# Mutating a nanobody against ClpS

The target is the ATP-dependent Clp protease adapter protein ClpS from Pseudobdellovibrionaceae.

Target sequence: MTRTGIETEDQIQEQTTKPKMFVVFVHNDPVTPRGFVVEVLTRYFQKNAEQATQIMMTAHTQGMGAVGVYTLEIAETRSSIANQYAREQGFPLHFSVQEEDQK

Starting nanobody, numbered sequentially: QVQLQESGGGLVQAGGSLRLSCAASGRTDSIGSVGWFRQAPGKEREFVAAINWNDGSTKYVDSVKGRFTISRDNSKNTVYLEMNSLKPEDTAVYYCGALNLPVDSARSRLYYNYWGQGTQVTVSS

Every structure and binding outcome here is computed rather than measured.

## V103L/N113V

Q: In the binder's CDR3, V103 contacts target E100, while N113 rests against target I55 and hydrogen-bonds to T58 and the A66 backbone. Does V103L/N113V make the starting design, our template, a weaker binder?

A: Yes, it is predicted to be far weaker, with no reliable placement on the target. Valine's side chain cannot hydrogen-bond, a plausible cause, though V103L may contribute.

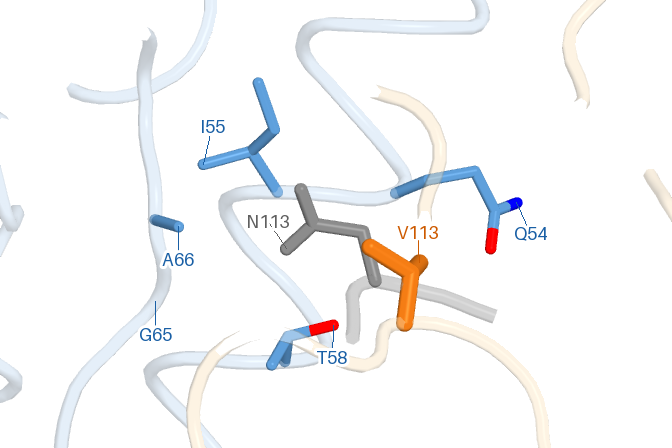
N113V near target I55, T58 and A66, with the old side chain gray, the new one orange and target residues blue. Throughout, dashed lines are the polar contacts of just the one model drawn; the description keeps to bonds found in a majority of the models.

## L110H/N113V

Q: Binder L110 lies against target F25 and M64. True or false: L110H/N113V binds less well than the template.

A: True, the prediction is much worse and the pose uncertain. Both variants so far share N113V, casting suspicion on it and leaving histidine's effect unresolved.

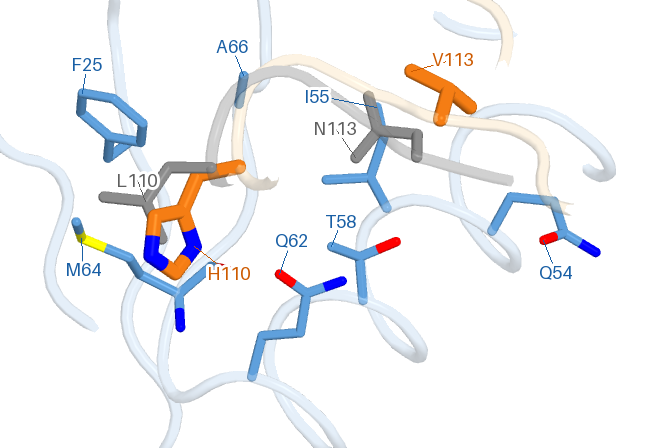
L110H/N113V beside target F25, T58, M64 and A66.

## N113I/Y114Q

Q: Next to binder N113, Y114 leans on target Q54. Does N113I/Y114Q reduce binding?

A: Yes, predicted binding falls sharply, and no dependable complex emerges. Isoleucine lacks asparagine's polar amide and glutamine lacks tyrosine's broad ring; either loss could matter.

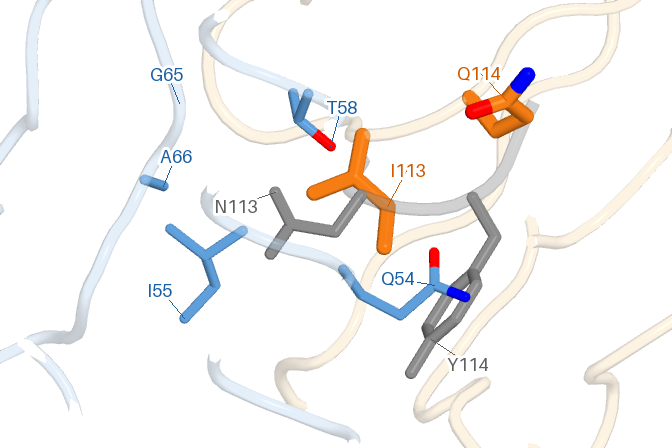
N113I/Y114Q near target Q54, I55 and T58.

## P102I/Y112R

Q: Binder P102 contacts target V69, and binder Y112 grazes target T58. What's the verdict on P102I/Y112R?

A: Strongly unfavorable in the model, which cannot settle on a pose. Removing proline may loosen CDR3, while arginine adds charge near the interface.

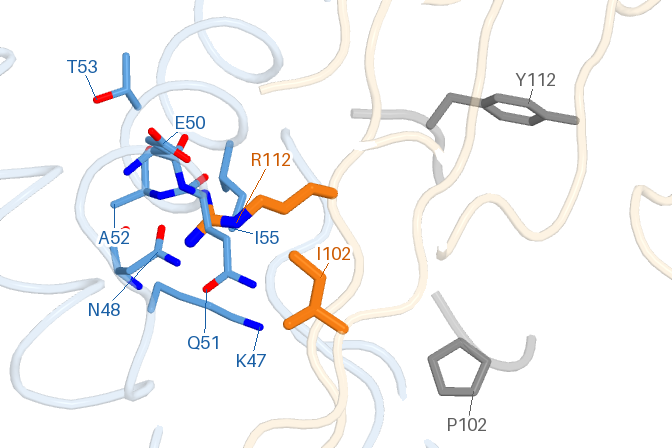
P102I/Y112R overlaid on the template's pose, near target E50, Q51 and I55.

## R27Y/P102R/L110V

Q: R27, in the binder's CDR1, has no lasting contact, while P102 and L110 meet hydrophobic target residues. Tell me if R27Y/P102R/L110V compromises binding.

A: Yes, severely, according to the prediction, and placement is unreliable. Arginine may suit target V69 poorly, and valine may fall short of F25 and M64.

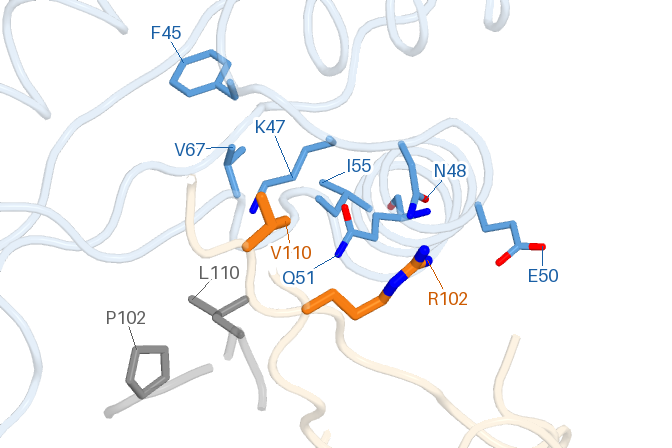
L110V and P102R overlaid on the template's pose, near target F45, I55 and V67.

## V103L/R107L/N113D

Q: Binder R107 only brushes target K103; V103 and N113 meet target E100 and T58, respectively. Does V103L/R107L/N113D gain or lose affinity?

A: It loses much of its predicted affinity and has no clear pose. Aspartate resembles asparagine but cannot donate the hydrogen bond that target A66's backbone probably accepts. The other mutations may share the blame.

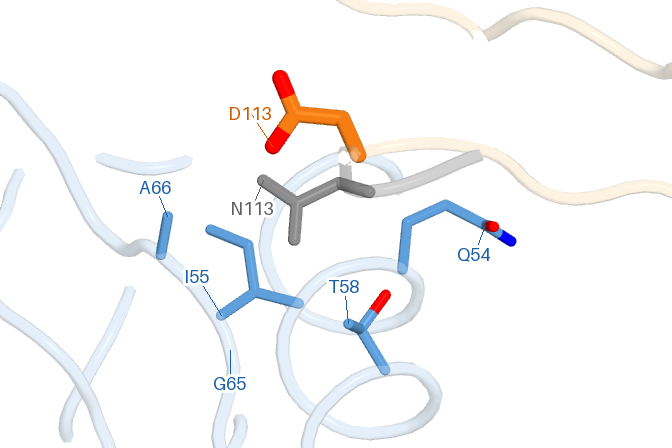
N113D overlaid on the template's pose, near target I55, T58 and A66.

## R107H/L110V/Y111K

Q: Binder Y111 sits against target V23, F25 and D101 and hydrogen-bonds to D101's backbone. Does R107H/L110V/Y111K, which also alters two nearby contacts, make a weaker binder?

A: Yes, far weaker in the model, with its position undetermined. Shortening L110 and removing Y111's ring probably leaves target F25 poorly covered.

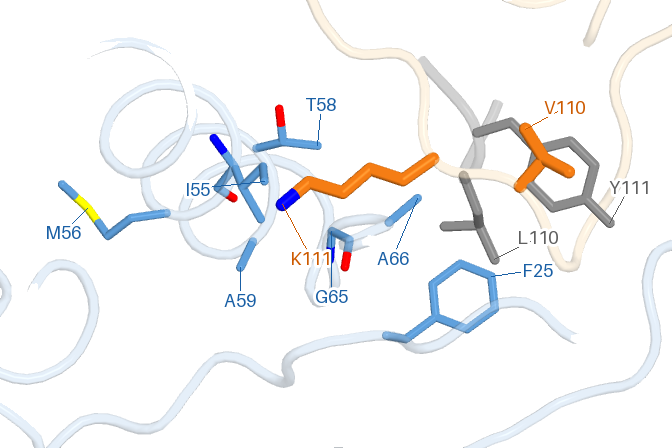
Y111K and L110V overlaid on the template's pose, near target F25, T58 and A66.

## L110R/N113R/Y114K

Q: Binder L110, N113 and Y114 span the target from F25 to Q54. True or false: L110R/N113R/Y114K binds less well than the template.

A: True, predicted binding is far poorer, without a trustworthy pose. Long, positively charged side chains seem ill suited to this largely uncharged surface.

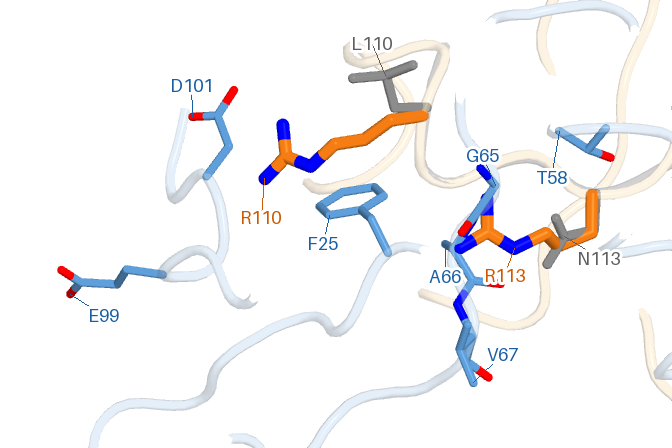
L110R and N113R overlaid on the template's pose, near target F25, T58 and A66.

## R107L/Y111F/Y112I

Q: Binder R107 and Y112 touch the target lightly, while Y111 both packs and hydrogen-bonds. Does R107L/Y111F/Y112I reduce binding?

A: Yes, the computed drop is large and the docking uncertain. Phenylalanine keeps the ring but loses the hydroxyl that likely bonds to target D101, although that effect is not isolated.

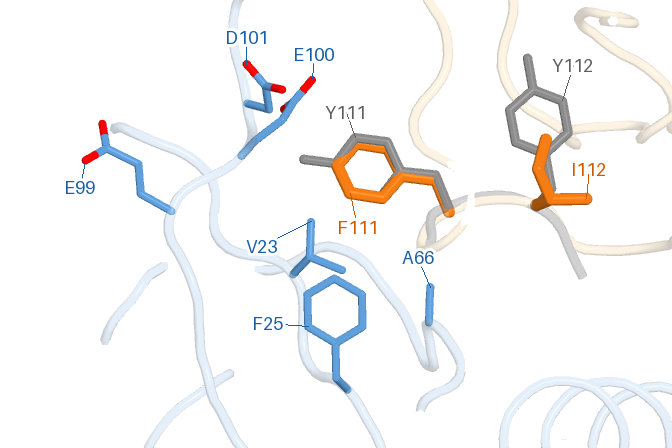
Y111F and Y112I overlaid on the template's pose, near target V23, F25 and D101.

## V103A/S105G

Q: Binder V103 meets target E100, and binder S105 skims target E100, D101 and K103. What's the verdict on V103A/S105G?

A: Very unfavorable, as modelled, with no convincing complex. Smaller side chains offer less surface, and glycine may make the loop too flexible.

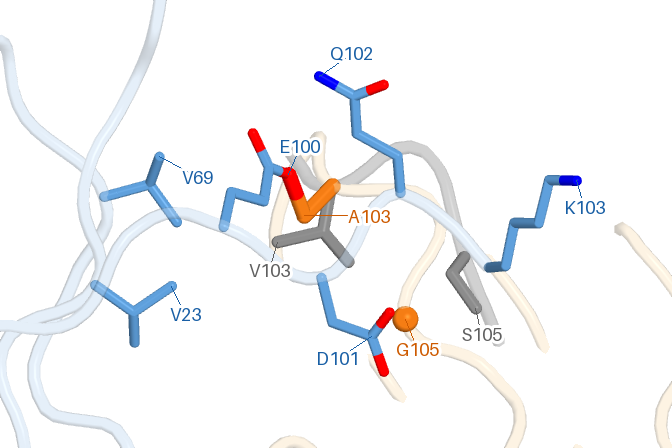
V103A/S105G near target E100, D101 and K103.

## L110R/Y111N/N113K

Q: Binder L110 and Y111 cover target F25, and N113 bonds to target T58 and A66. Tell me if L110R/Y111N/N113K compromises binding.

A: Yes, predicted binding suffers heavily, and the pose is unresolved. Disrupting hydrophobic packing and hydrogen bonds together probably removes too much support.

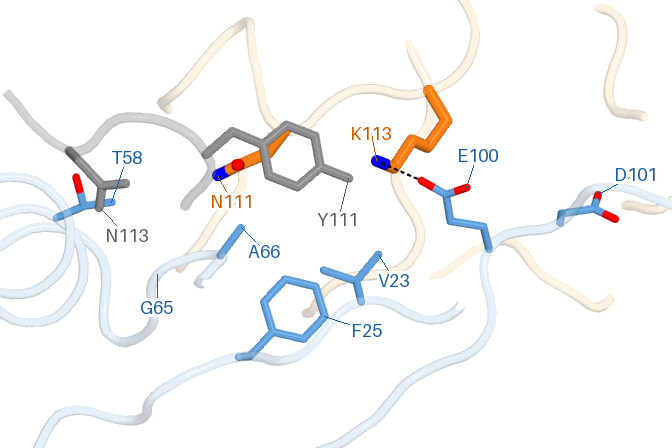
Y111N and N113K near target F25, T58 and D101.

## P102I/S105A/Y111R

Q: Binder P102 and Y111 contact target V69 and V23, respectively, while S105 makes glancing contacts. Does P102I/S105A/Y111R gain or lose affinity?

A: Predicted affinity falls steeply, with no secure placement. Losing proline's rigidity or tyrosine's ring could explain it, as in earlier variants.

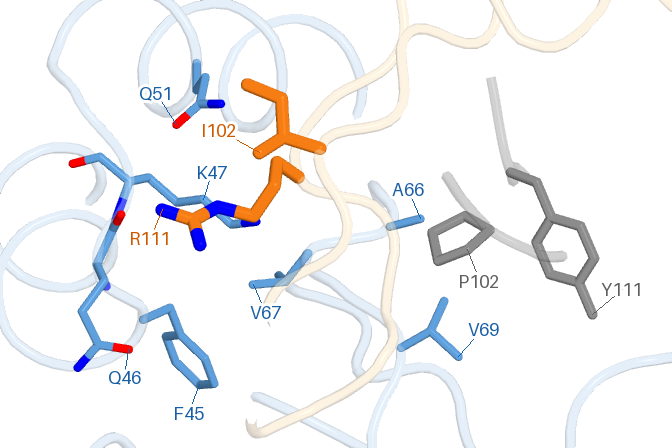
Y111R and P102I overlaid on the template's pose, near target A66, V67 and V69.

## R27M/L101V/Y112F

Q: Binder L101 skims the target strand from A66 to V69, Y112 grazes T58, and R27 has no steady partner. Does R27M/L101V/Y112F make a weaker binder?

A: Yes, it is expected to be much weaker, and its pose is doubtful. Such sparse contacts do not explain the loss.

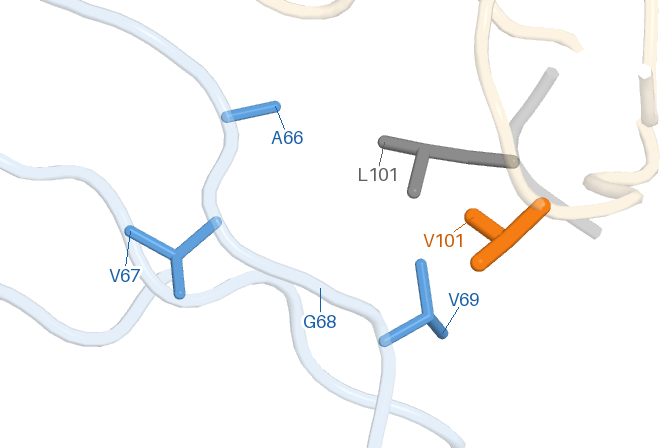
L101V beside target A66, V67, G68 and V69.

## S105H/Y114T

Q: Binder S105 lies near the target's C-terminal tail, and Y114 rests on target Q54. True or false: S105H/Y114T binds less well than the template.

A: True, by a wide predicted margin, and no firm pose appears. Histidine may crowd the tail, or threonine may cover Q54 too little.

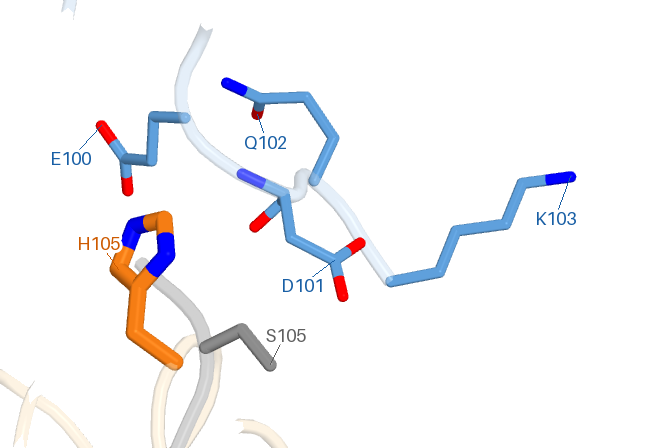
S105H overlaid on the template's pose, near target E100, D101 and K103.

## D104N/S108N

Q: Binder D104 hydrogen-bonds through its backbone to target E100, with their negative charges close together. Binder S108 has no regular contact. Does D104N/S108N reduce binding?

A: No, it greatly increases predicted binding and becomes the template. Binder N104 keeps the backbone bond, packs against target E100 and adds hydrogen bonds to E100 and Q102. Binder N108 bonds to target D101. Relieved repulsion and new bonds to the acidic tail probably help, though the mutations' shares cannot be separated.

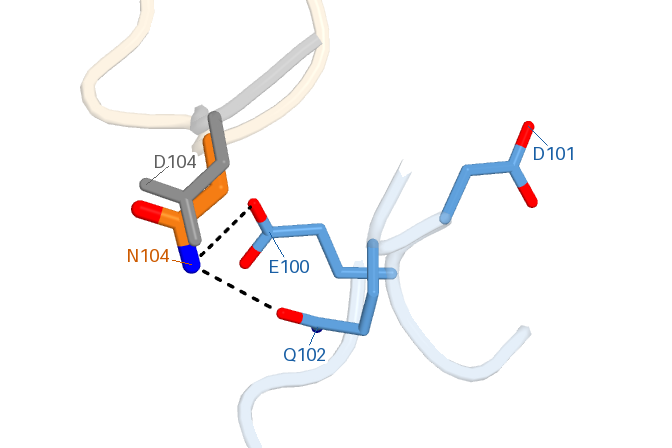
D104N beside target E100, D101 and Q102.

## V103F/Y114S

Q: In the new template, binder V103 contacts target E100, and Y114 contacts target Q54. What's the verdict on V103F/Y114S?

A: Strongly unfavorable in the prediction, so the template stays. Binder F103 contacts target V23, A66 and V69 instead, while S114 hardly reaches Q54. Lost tyrosine packing may outweigh the new contacts, or phenylalanine may displace the loop.

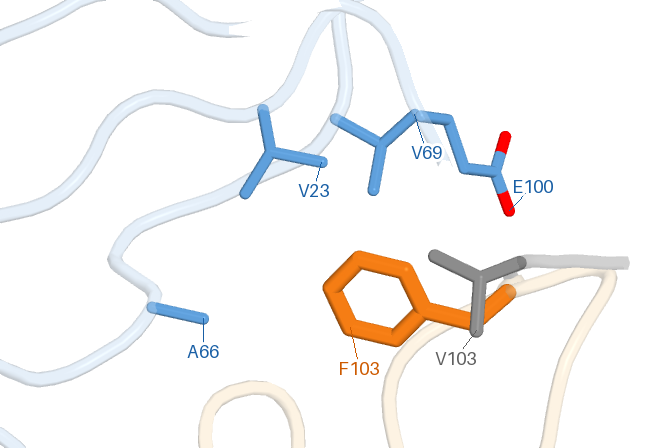
V103F near target V23, A66, V69 and E100.

## G32K/N104Y/L110H

Q: Binder G32, in CDR1, has no steady contact; N104 bonds to target E100 and Q102, and L110 lies against target F25 and M64. Tell me if G32K/N104Y/L110H compromises binding.

A: It doesn't; predicted binding strengthens, and this becomes the template. Binder Y104 keeps the backbone bond to target E100 and trades the side-chain bonds for packing against Q102. Binder H110 still meets F25 and M64, K32 finds no steady partner, and V103 loses its E100 contact.

The rings may provide useful packing, but no mutation can be credited alone. Histidine's acceptability here adds to the suspicion that N113V hurt the earlier L110H/N113V variant.

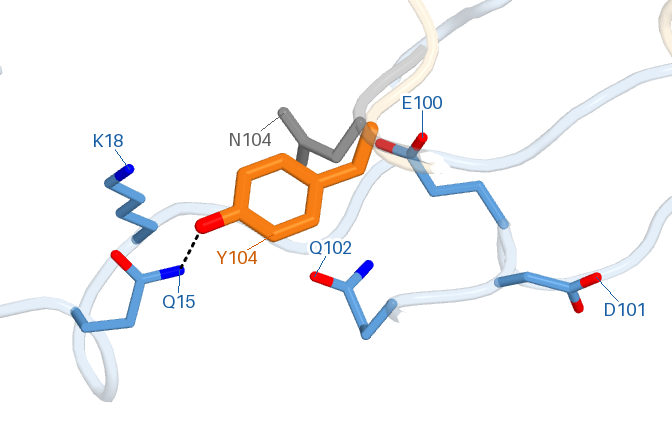
N104Y near target E100, D101 and Q102.

## The resulting design

The best design carries G32K/D104Y/S108N/L110H. It is predicted to bind far better than the start, with a confidently modelled interface.

Final sequence: QVQLQESGGGLVQAGGSLRLSCAASGRTDSIKSVGWFRQAPGKEREFVAAINWNDGSTKYVDSVKGRFTISRDNSKNTVYLEMNSLKPEDTAVYYCGALNLPVYSARNRHYYNYWGQGTQVTVSS

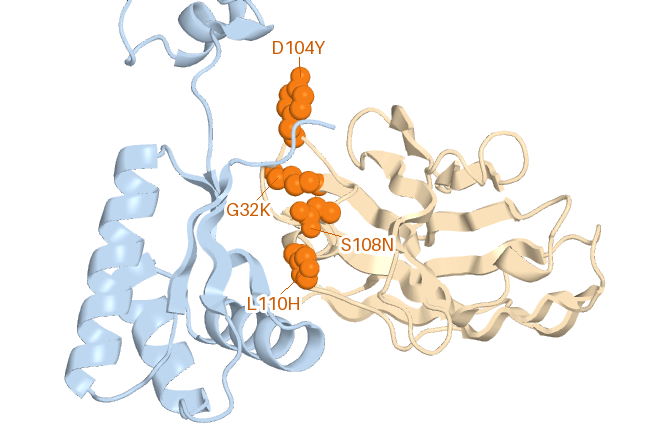
The final complex, with the target pale blue, the binder pale orange and side chains that differ from the start as orange spheres.

## What ClpS wants from a binder

The predictions favor an interface carried by CDR3. At binder 110, leucine or histidine covers target F25 and M64. Tyrosine at 111 combines packing against target V23 and F25 with a hydrogen bond to D101's backbone. Asparagine at 113 bonds to target T58 and A66, and tyrosine at 114 lies against target Q54. Binder L101 and P102 supply hydrophobic contact with target V69.

Along the target's acidic tail, the predictions favor an uncharged residue at binder 104, asparagine or tyrosine, that keeps the backbone bond to E100. They also favor asparagine at 108 to bond with target D101. In the final model, binder S105 and R107 bond to the backbone of target K103.

The predictions argue against a negative charge beside target E100, against arginine or valine at binder 110, and against replacing binder P102, V103, Y111, N113 or Y114. Because every variant combines mutations, these preferences remain inferences about the individual positions.